# Substitutions in a nanobody against a bacterial nucleotidyl transferase domain protein

The target is a bacterial polymerase nucleotidyl transferase domain-containing protein: MHHILTLDEPVLARFCEKHRIRRLSLFGSQLKGTAGPDSDIDLLVEFDPDHTPTLFGIAGMEIELTDMLGRKVDLRTAGDLSRYFRDEVVRTAEVQYAA

The starting nanobody, numbered sequentially along its chain, is: EVQLVESGGGVVQPGGSLRLSCAASGFTFPIYFMYWYRQAAGIERELIARIWIDGSTRYVDSVKGRFTISRDNSENTMYLQMNSLRAEDTGLYYCAALTLDRETYEVSQYWGQGTLVTVSS

All structures and changes in binding described here are computed predictions, not experimental observations.

1. Is D54Y a predicted upgrade over the starting nanobody? Yes, it is an upgrade. The start has no reliably modelled position on the target, whereas this CDR2 mutant has one. Y54 itself makes no consistent contact with the target, so its contacts do not explain the gain. The mutant becomes the parent, the best design so far, against which the next mutant is compared.

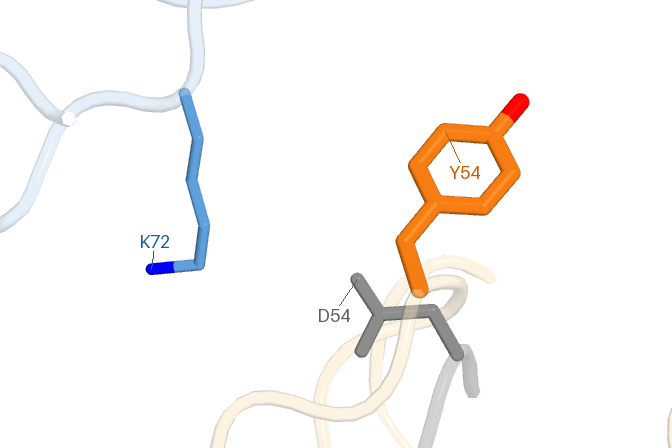
D54Y is shown with the old side chain in gray, the new one in orange and target K72 in blue. These views use one predicted model apiece and draw its polar contacts as dashes; the text follows the consensus of the predictions, so the two can differ.

2. Is predicted binding worse or better with R58E + A96M? Much worse. In the parent, R58 of CDR2 forms a salt bridge with target E62, although it also lies near the positive target R76, and A96 of CDR3 only grazes target F56. The mutant cannot be placed with confidence. Reversing a charge beside target E62 is a plausible cause, but the larger methionine may contribute too. The parent stays.

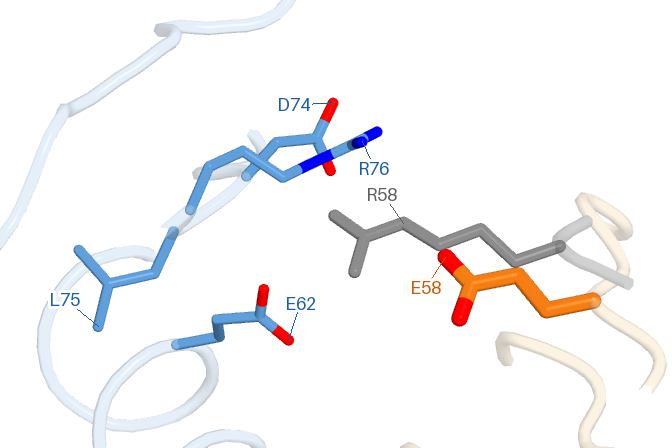
R58E is shown with target E62, D74, L75 and R76.

3. What is the expected outcome of W52Q + L100I relative to the parent? Binding is likely improved. The bulky W52 of CDR2 rests against target T66 and K72, while the smaller, polar Q52 just brushes target E62 and I63. In CDR3, either side chain at position 100 lies against the helical target residue I63. Elsewhere, binder R58 gains a hydrogen bond to the backbone of target L75, and binder R102 and Y105 settle against target I63. Binder R50 is no longer near the like charge of target K72, though binder Y37 and S56 lose their packing with target F56 and K72, respectively. The nanobody seems to seat itself differently, and neither substitution can take the credit alone. Both are carried forward, along with Y54.

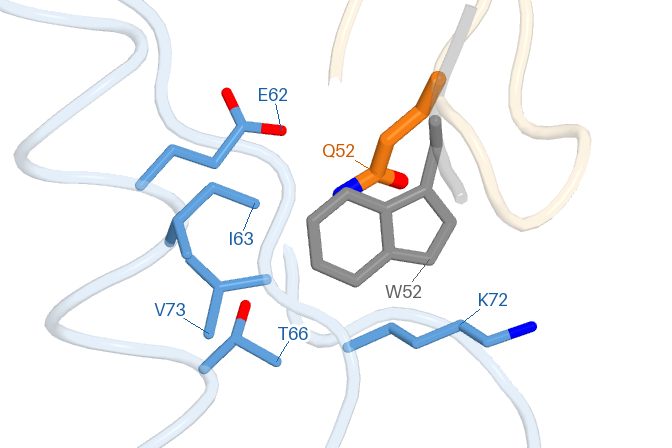
W52Q is shown with target E62, I63, T66, K72 and V73.

4. Does Y105F strengthen predicted binding? No, it weakens it greatly. Y105 of CDR3 lies across I63, E64 and D67 on the target helix and hydrogen-bonds to D67. Phenylalanine keeps the ring but lacks the hydroxyl, and the mutant has no dependable binding mode. This suggests that the bond to the target carboxylate helps hold the loop in place. The parent keeps Y105.

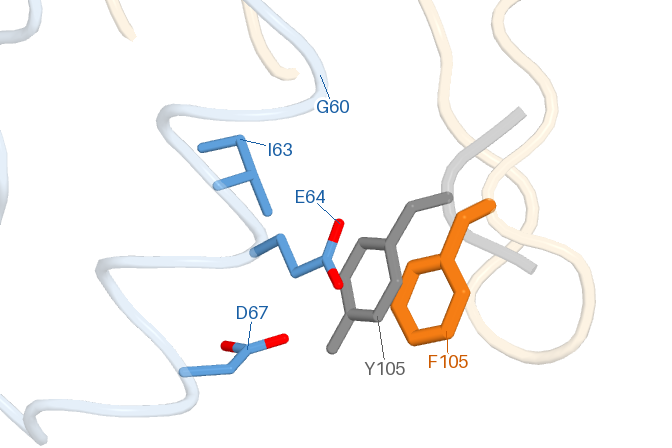
Y105F, laid onto the parent's pose, is shown with target G60, I63, E64 and D67.

5. True or false: Y54R is predicted to cost the nanobody some binding? True, some is lost. Neither tyrosine nor arginine at this CDR2 position holds a lasting contact with the target, but binder R102 loses its packing against target I63. A positive charge in the neighborhood of target K72 may be unfavorable, though the contacts do not establish that. The substitution is dropped.

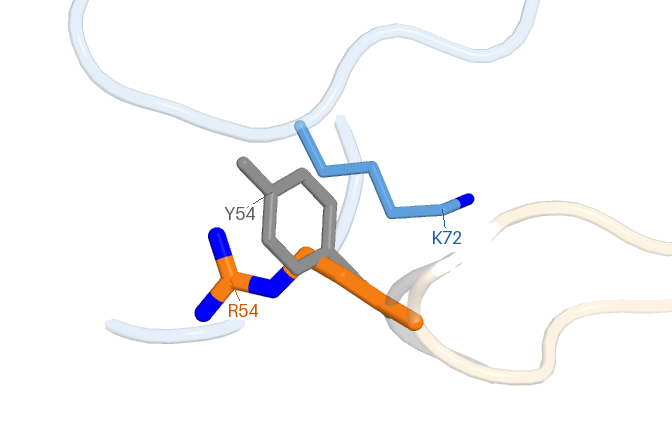
Y54R is shown with target K72.

6. Is Y54F + R58K a predicted upgrade over the parent? No, it is a large downgrade, with no convincing placement on the target. Binder Y54 has no regular contact to lose. Binder R58, however, now forms salt bridges with target E62 and D74, hydrogen-bonds to the backbone of target L75 and leans on target R76, linking a helix to a strand. Lysine keeps the charge but lacks the broad, flat guanidinium group that can serve several partners at once. That is the likelier explanation, although Y54F is not tested alone. Neither substitution is kept.

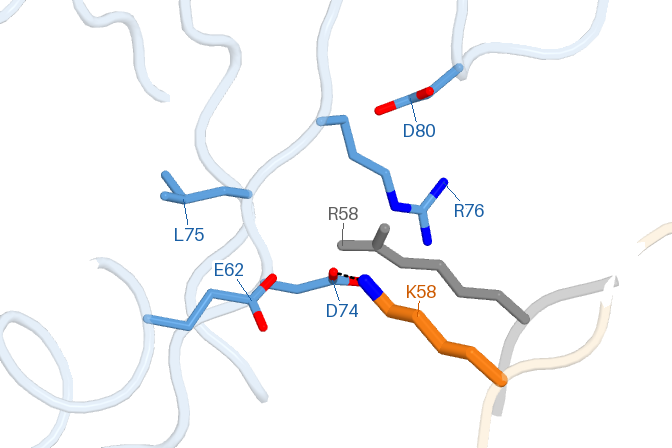
R58K is shown with target E62, D74, L75, R76 and D80.

7. Is modelled binding worse or better with R50L + I100V? Far worse. R50 of CDR2 forms a salt bridge with target E62, which leucine cannot make. I100 of CDR3 sits against target I63, and valine offers less nonpolar surface there. No reliable complex emerges, and either loss could be responsible. The parent is unchanged.

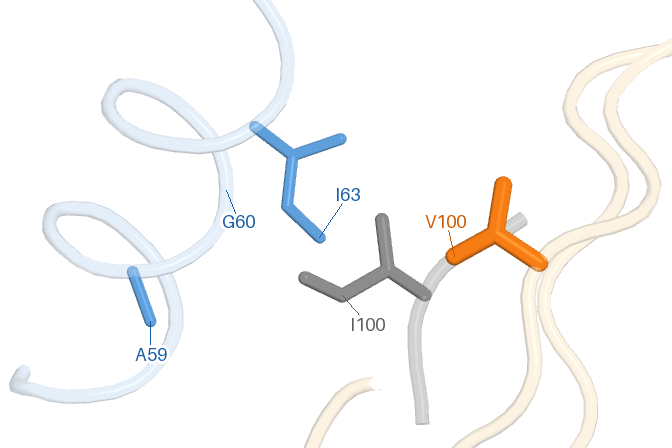
I100V is shown with target A59, G60 and I63.

8. How is R58Y expected to bind relative to the parent? Binding is likely to be severely impaired. Tyrosine cannot replace the salt bridges from binder R58 to target E62 and D74, and the mutant's position on the target becomes uncertain. Because this substitution comes alone, it points directly to the importance of R58. Its favorable contacts appear to outweigh any repulsion from target R76, and the arginine stays.

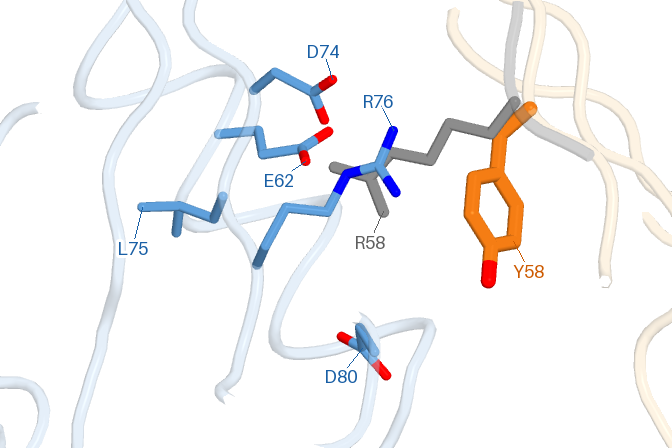
R58Y is shown with target E62, D74, L75, R76 and D80.

9. Does F33I + V107M strengthen predicted binding? No, it becomes much weaker. F33 of CDR1 covers A59 and I63 on the target helix, while V107 of CDR3 meets target F56. Both replacements are hydrophobic, yet the mutant finds no well-defined fit. Shape probably matters on this nonpolar surface, since one substitution trades a flat ring for a branched chain and the other lengthens a compact side chain. Their effects cannot be separated, and both are dropped.

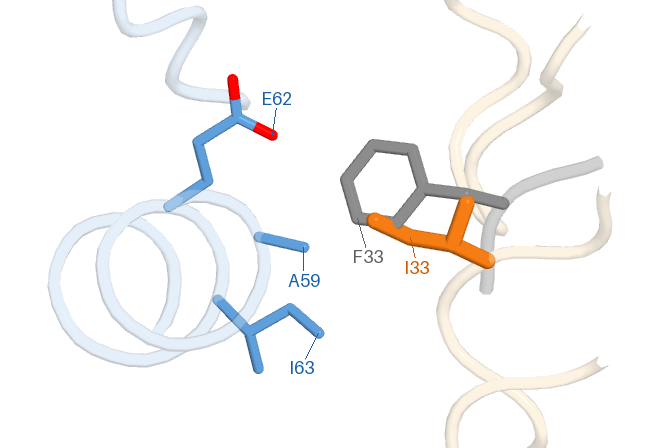
F33I is shown with target A59, E62 and I63.

10. True or false: Y54D is predicted to cost the nanobody some binding? False; it gains binding. Where Y54 has no consistent partner, D54 forms a salt bridge with K72 in a target loop. Its CDR2 neighbors gain hydrogen bonds, Q52 to target E62 and S56 to target K72, and framework Y37 again meets target F56. This restores the starting residue, which fares worse than tyrosine in mutant 1. One possible reason for the reversal is that replacing the bulky W52 leaves target K72 accessible, although position 100 has also changed. This mutant becomes the parent.

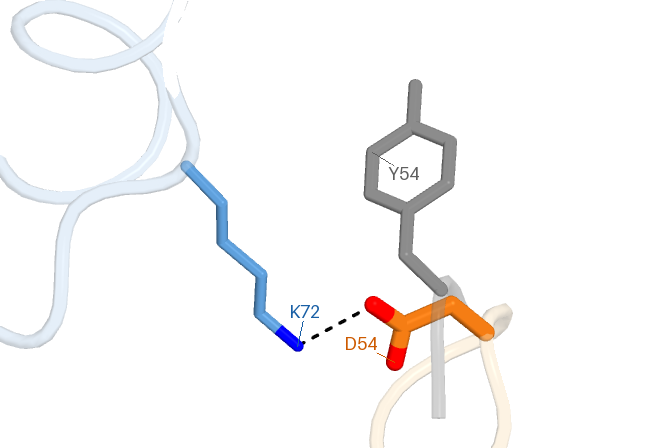
Y54D is shown with target K72.

11. Is I100K + Y105S an upgrade in predicted binding? No, it is a steep downgrade. In the parent, both CDR3 residues press against target I63, and Y105 also contacts target E64 and hydrogen-bonds to target D67. Lysine brings a charge to a nonpolar contact, and serine is probably too short to stand in for tyrosine. Either could explain why the complex can no longer be modelled with confidence. The parent stays.

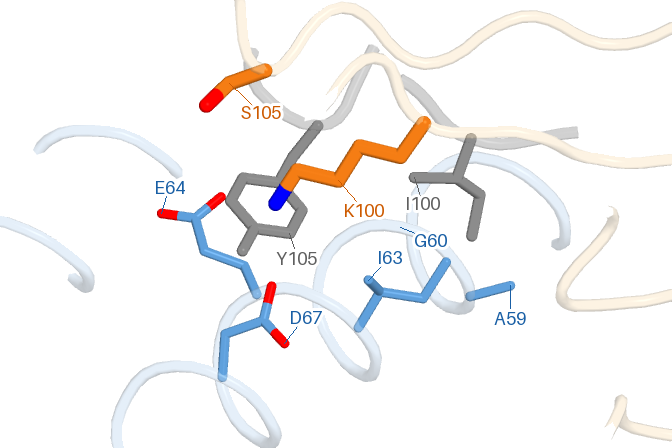
I100K + Y105S is shown with target A59, G60, I63, E64 and D67.

12. Is predicted binding worse or better with D54L + S56D? Much worse. The parent holds target K72 through a salt bridge from D54 and a hydrogen bond from S56. In the mutant, L54 finds no stable partner, and D56 lies near the like charge of target D40. The hydrogen bond from binder Q52 to target E62 also disappears, as does the salt bridge from framework D61 to target R83. Moving the negative charge along CDR2 in this way apparently exchanges attraction for repulsion. The pair is not kept.

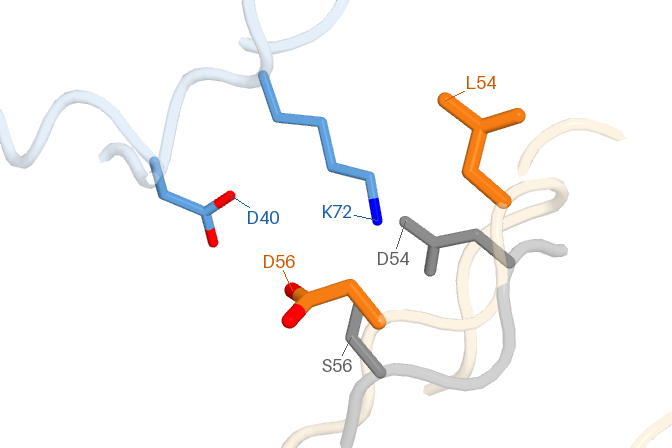
D54L + S56D is shown with target D40 and K72.

13. What is the expected effect of I100Y relative to the parent? Binding is likely much impaired. Y100 still touches target I63 and also reaches target E64. Elsewhere, however, binder R102 comes away from target I63, binder Y37 leaves target F56, and binder D61 loses its salt bridge with target R83. The larger ring may shift the nanobody, gaining a local contact at the expense of the wider interface. The parent keeps I100.

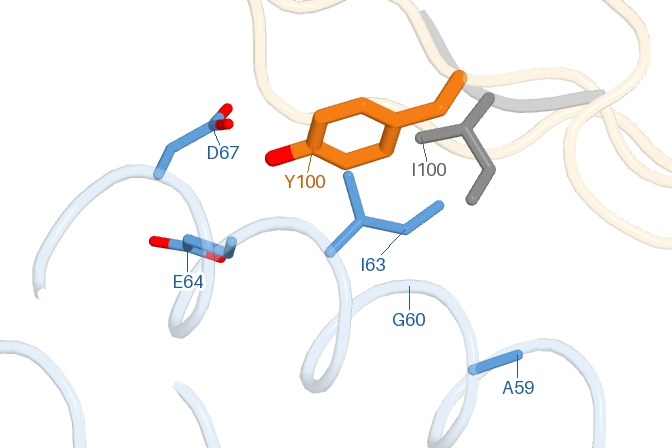
I100Y is shown with target A59, G60, I63, E64 and D67.

14. Does A96Y strengthen modelled binding? No, it gets far weaker. A96, at the base of CDR3, makes only glancing contact with target F56, and the tyrosine mutant has no trustworthy placement. Binder Y35, Y37, L98, V107, Q109 and W111 already surround that target ring, so there is probably no room for a large side chain. The alanine stays.

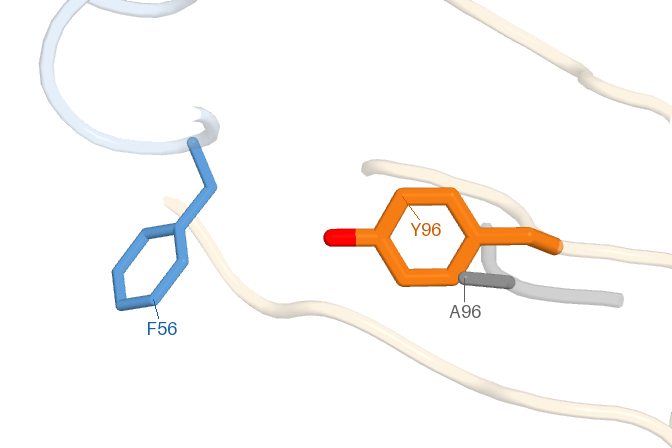
A96Y is shown with target F56.

15. True or false: I100Y + Q109P is predicted to cost the nanobody some binding? True, and the loss is large. Both CDR3 positions keep their partners, with Y100 against target I63 and P109 against target F56. Yet binder Q52, D61 and R102 lose their respective contacts with target E62, R83 and I63. I100Y alone is already very costly, so the effect of the more rigid proline remains unknown. Neither is carried forward.

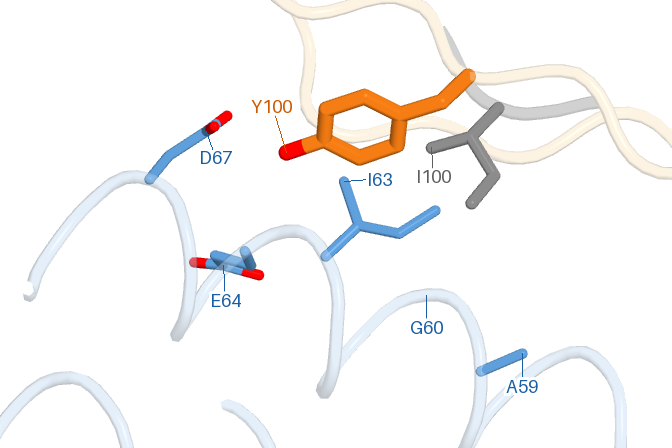
I100Y is shown with target A59, G60, I63, E64 and D67.

16. Is R102W a predicted upgrade over the parent? No, it is a major downgrade. R102 of CDR3 both lies along target I63 and forms a salt bridge with target D67, and tryptophan preserves only the packing. Binder Y105 also slips off target I63, while binder Q52 and D61 lose their bonds to target E62 and R83. This part of the helix seems to suit a side chain with a nonpolar stem and a positive tip. The parent keeps R102.

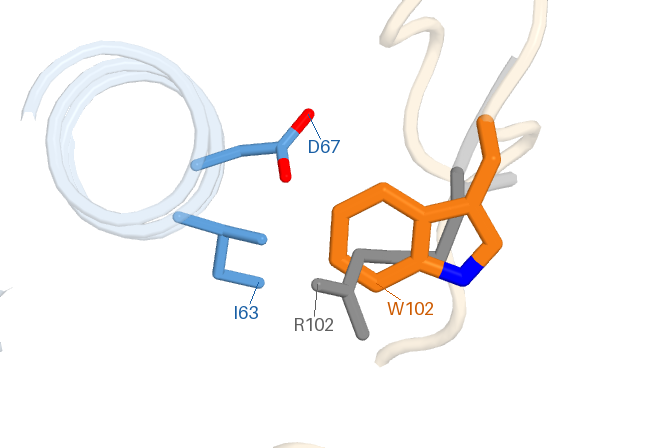
R102W is shown with target I63 and D67.

17. Is predicted binding worse or better with R50K + D54S? Far worse, and the binding mode is no longer clear. In the parent, these CDR2 residues form salt bridges, R50 with target E62 and D54 with target K72. Lysine retains the positive charge but changes its reach and geometry, while serine removes the negative charge altogether. Either or both may account for the loss, and the parent stays.

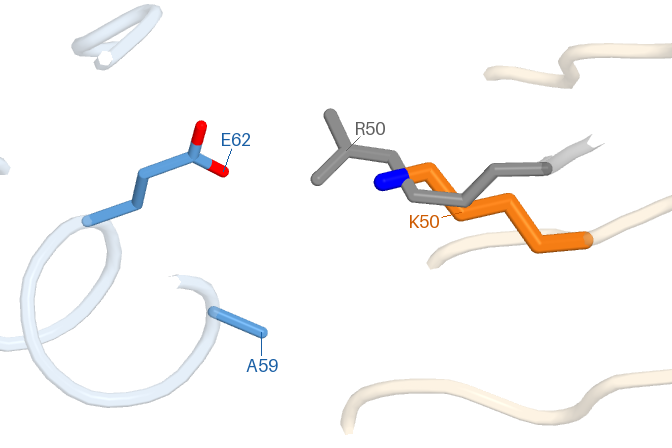
R50K is shown with target A59 and E62.

The best design overall is mutant 10, which differs from the start by W52Q + L100I: EVQLVESGGGVVQPGGSLRLSCAASGFTFPIYFMYWYRQAAGIERELIARIQIDGSTRYVDSVKGRFTISRDNSENTMYLQMNSLRAEDTGLYYCAALTIDRETYEVSQYWGQGTLVTVSS

It is predicted to bind far better than the start, and its modelled interface is moderately confident.

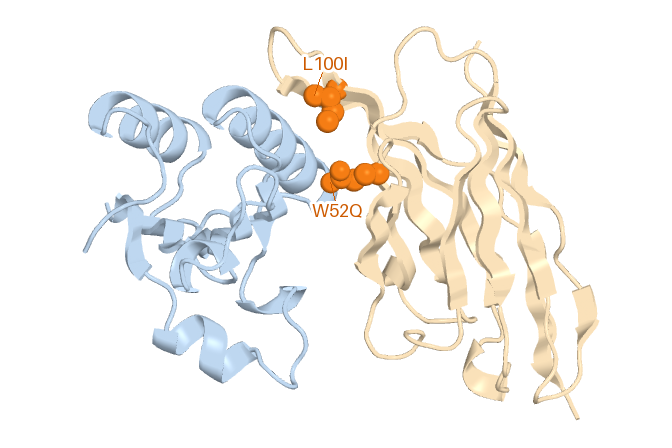
The whole final complex is shown with the target in pale blue, the binder in pale orange and the side chains of W52Q + L100I as orange spheres.

The predictions favor a binder that fits closely over the target's nonpolar helical surface. Binder Y35, Y37, L98, V107, Q109 and W111 gather around target F56, with binder L47 against target L55. Binder Y32, F33, I100, R102 and Y105 cover target I63. Here the preferred side chains are a small one at 96, a medium-sized aliphatic one at 100, and arginine at 102 and tyrosine at 105, whose polar tips both engage target D67.

Beside that surface, the predictions favor matching charges and hydrogen bonds from CDR2. Arginines at 50 and 58 pair with target E62, and R58 also reaches target D74 and the L75 backbone. Glutamine at 52, aspartate at 54 and serine at 56 hold target K72, although aspartate comes out ahead of tyrosine only with W52Q + L100I present. Framework D61 adds a salt bridge to target R83.

Single substitutions argue against tyrosine at 58, 96 or 100, tryptophan at 102, arginine at 54 and loss of the hydroxyl at 105. Paired substitutions suggest, less directly, avoiding lysine in place of arginine at 50 or 58, an acidic residue at 56 or 58, and reshaped hydrophobic side chains at 33 and 107.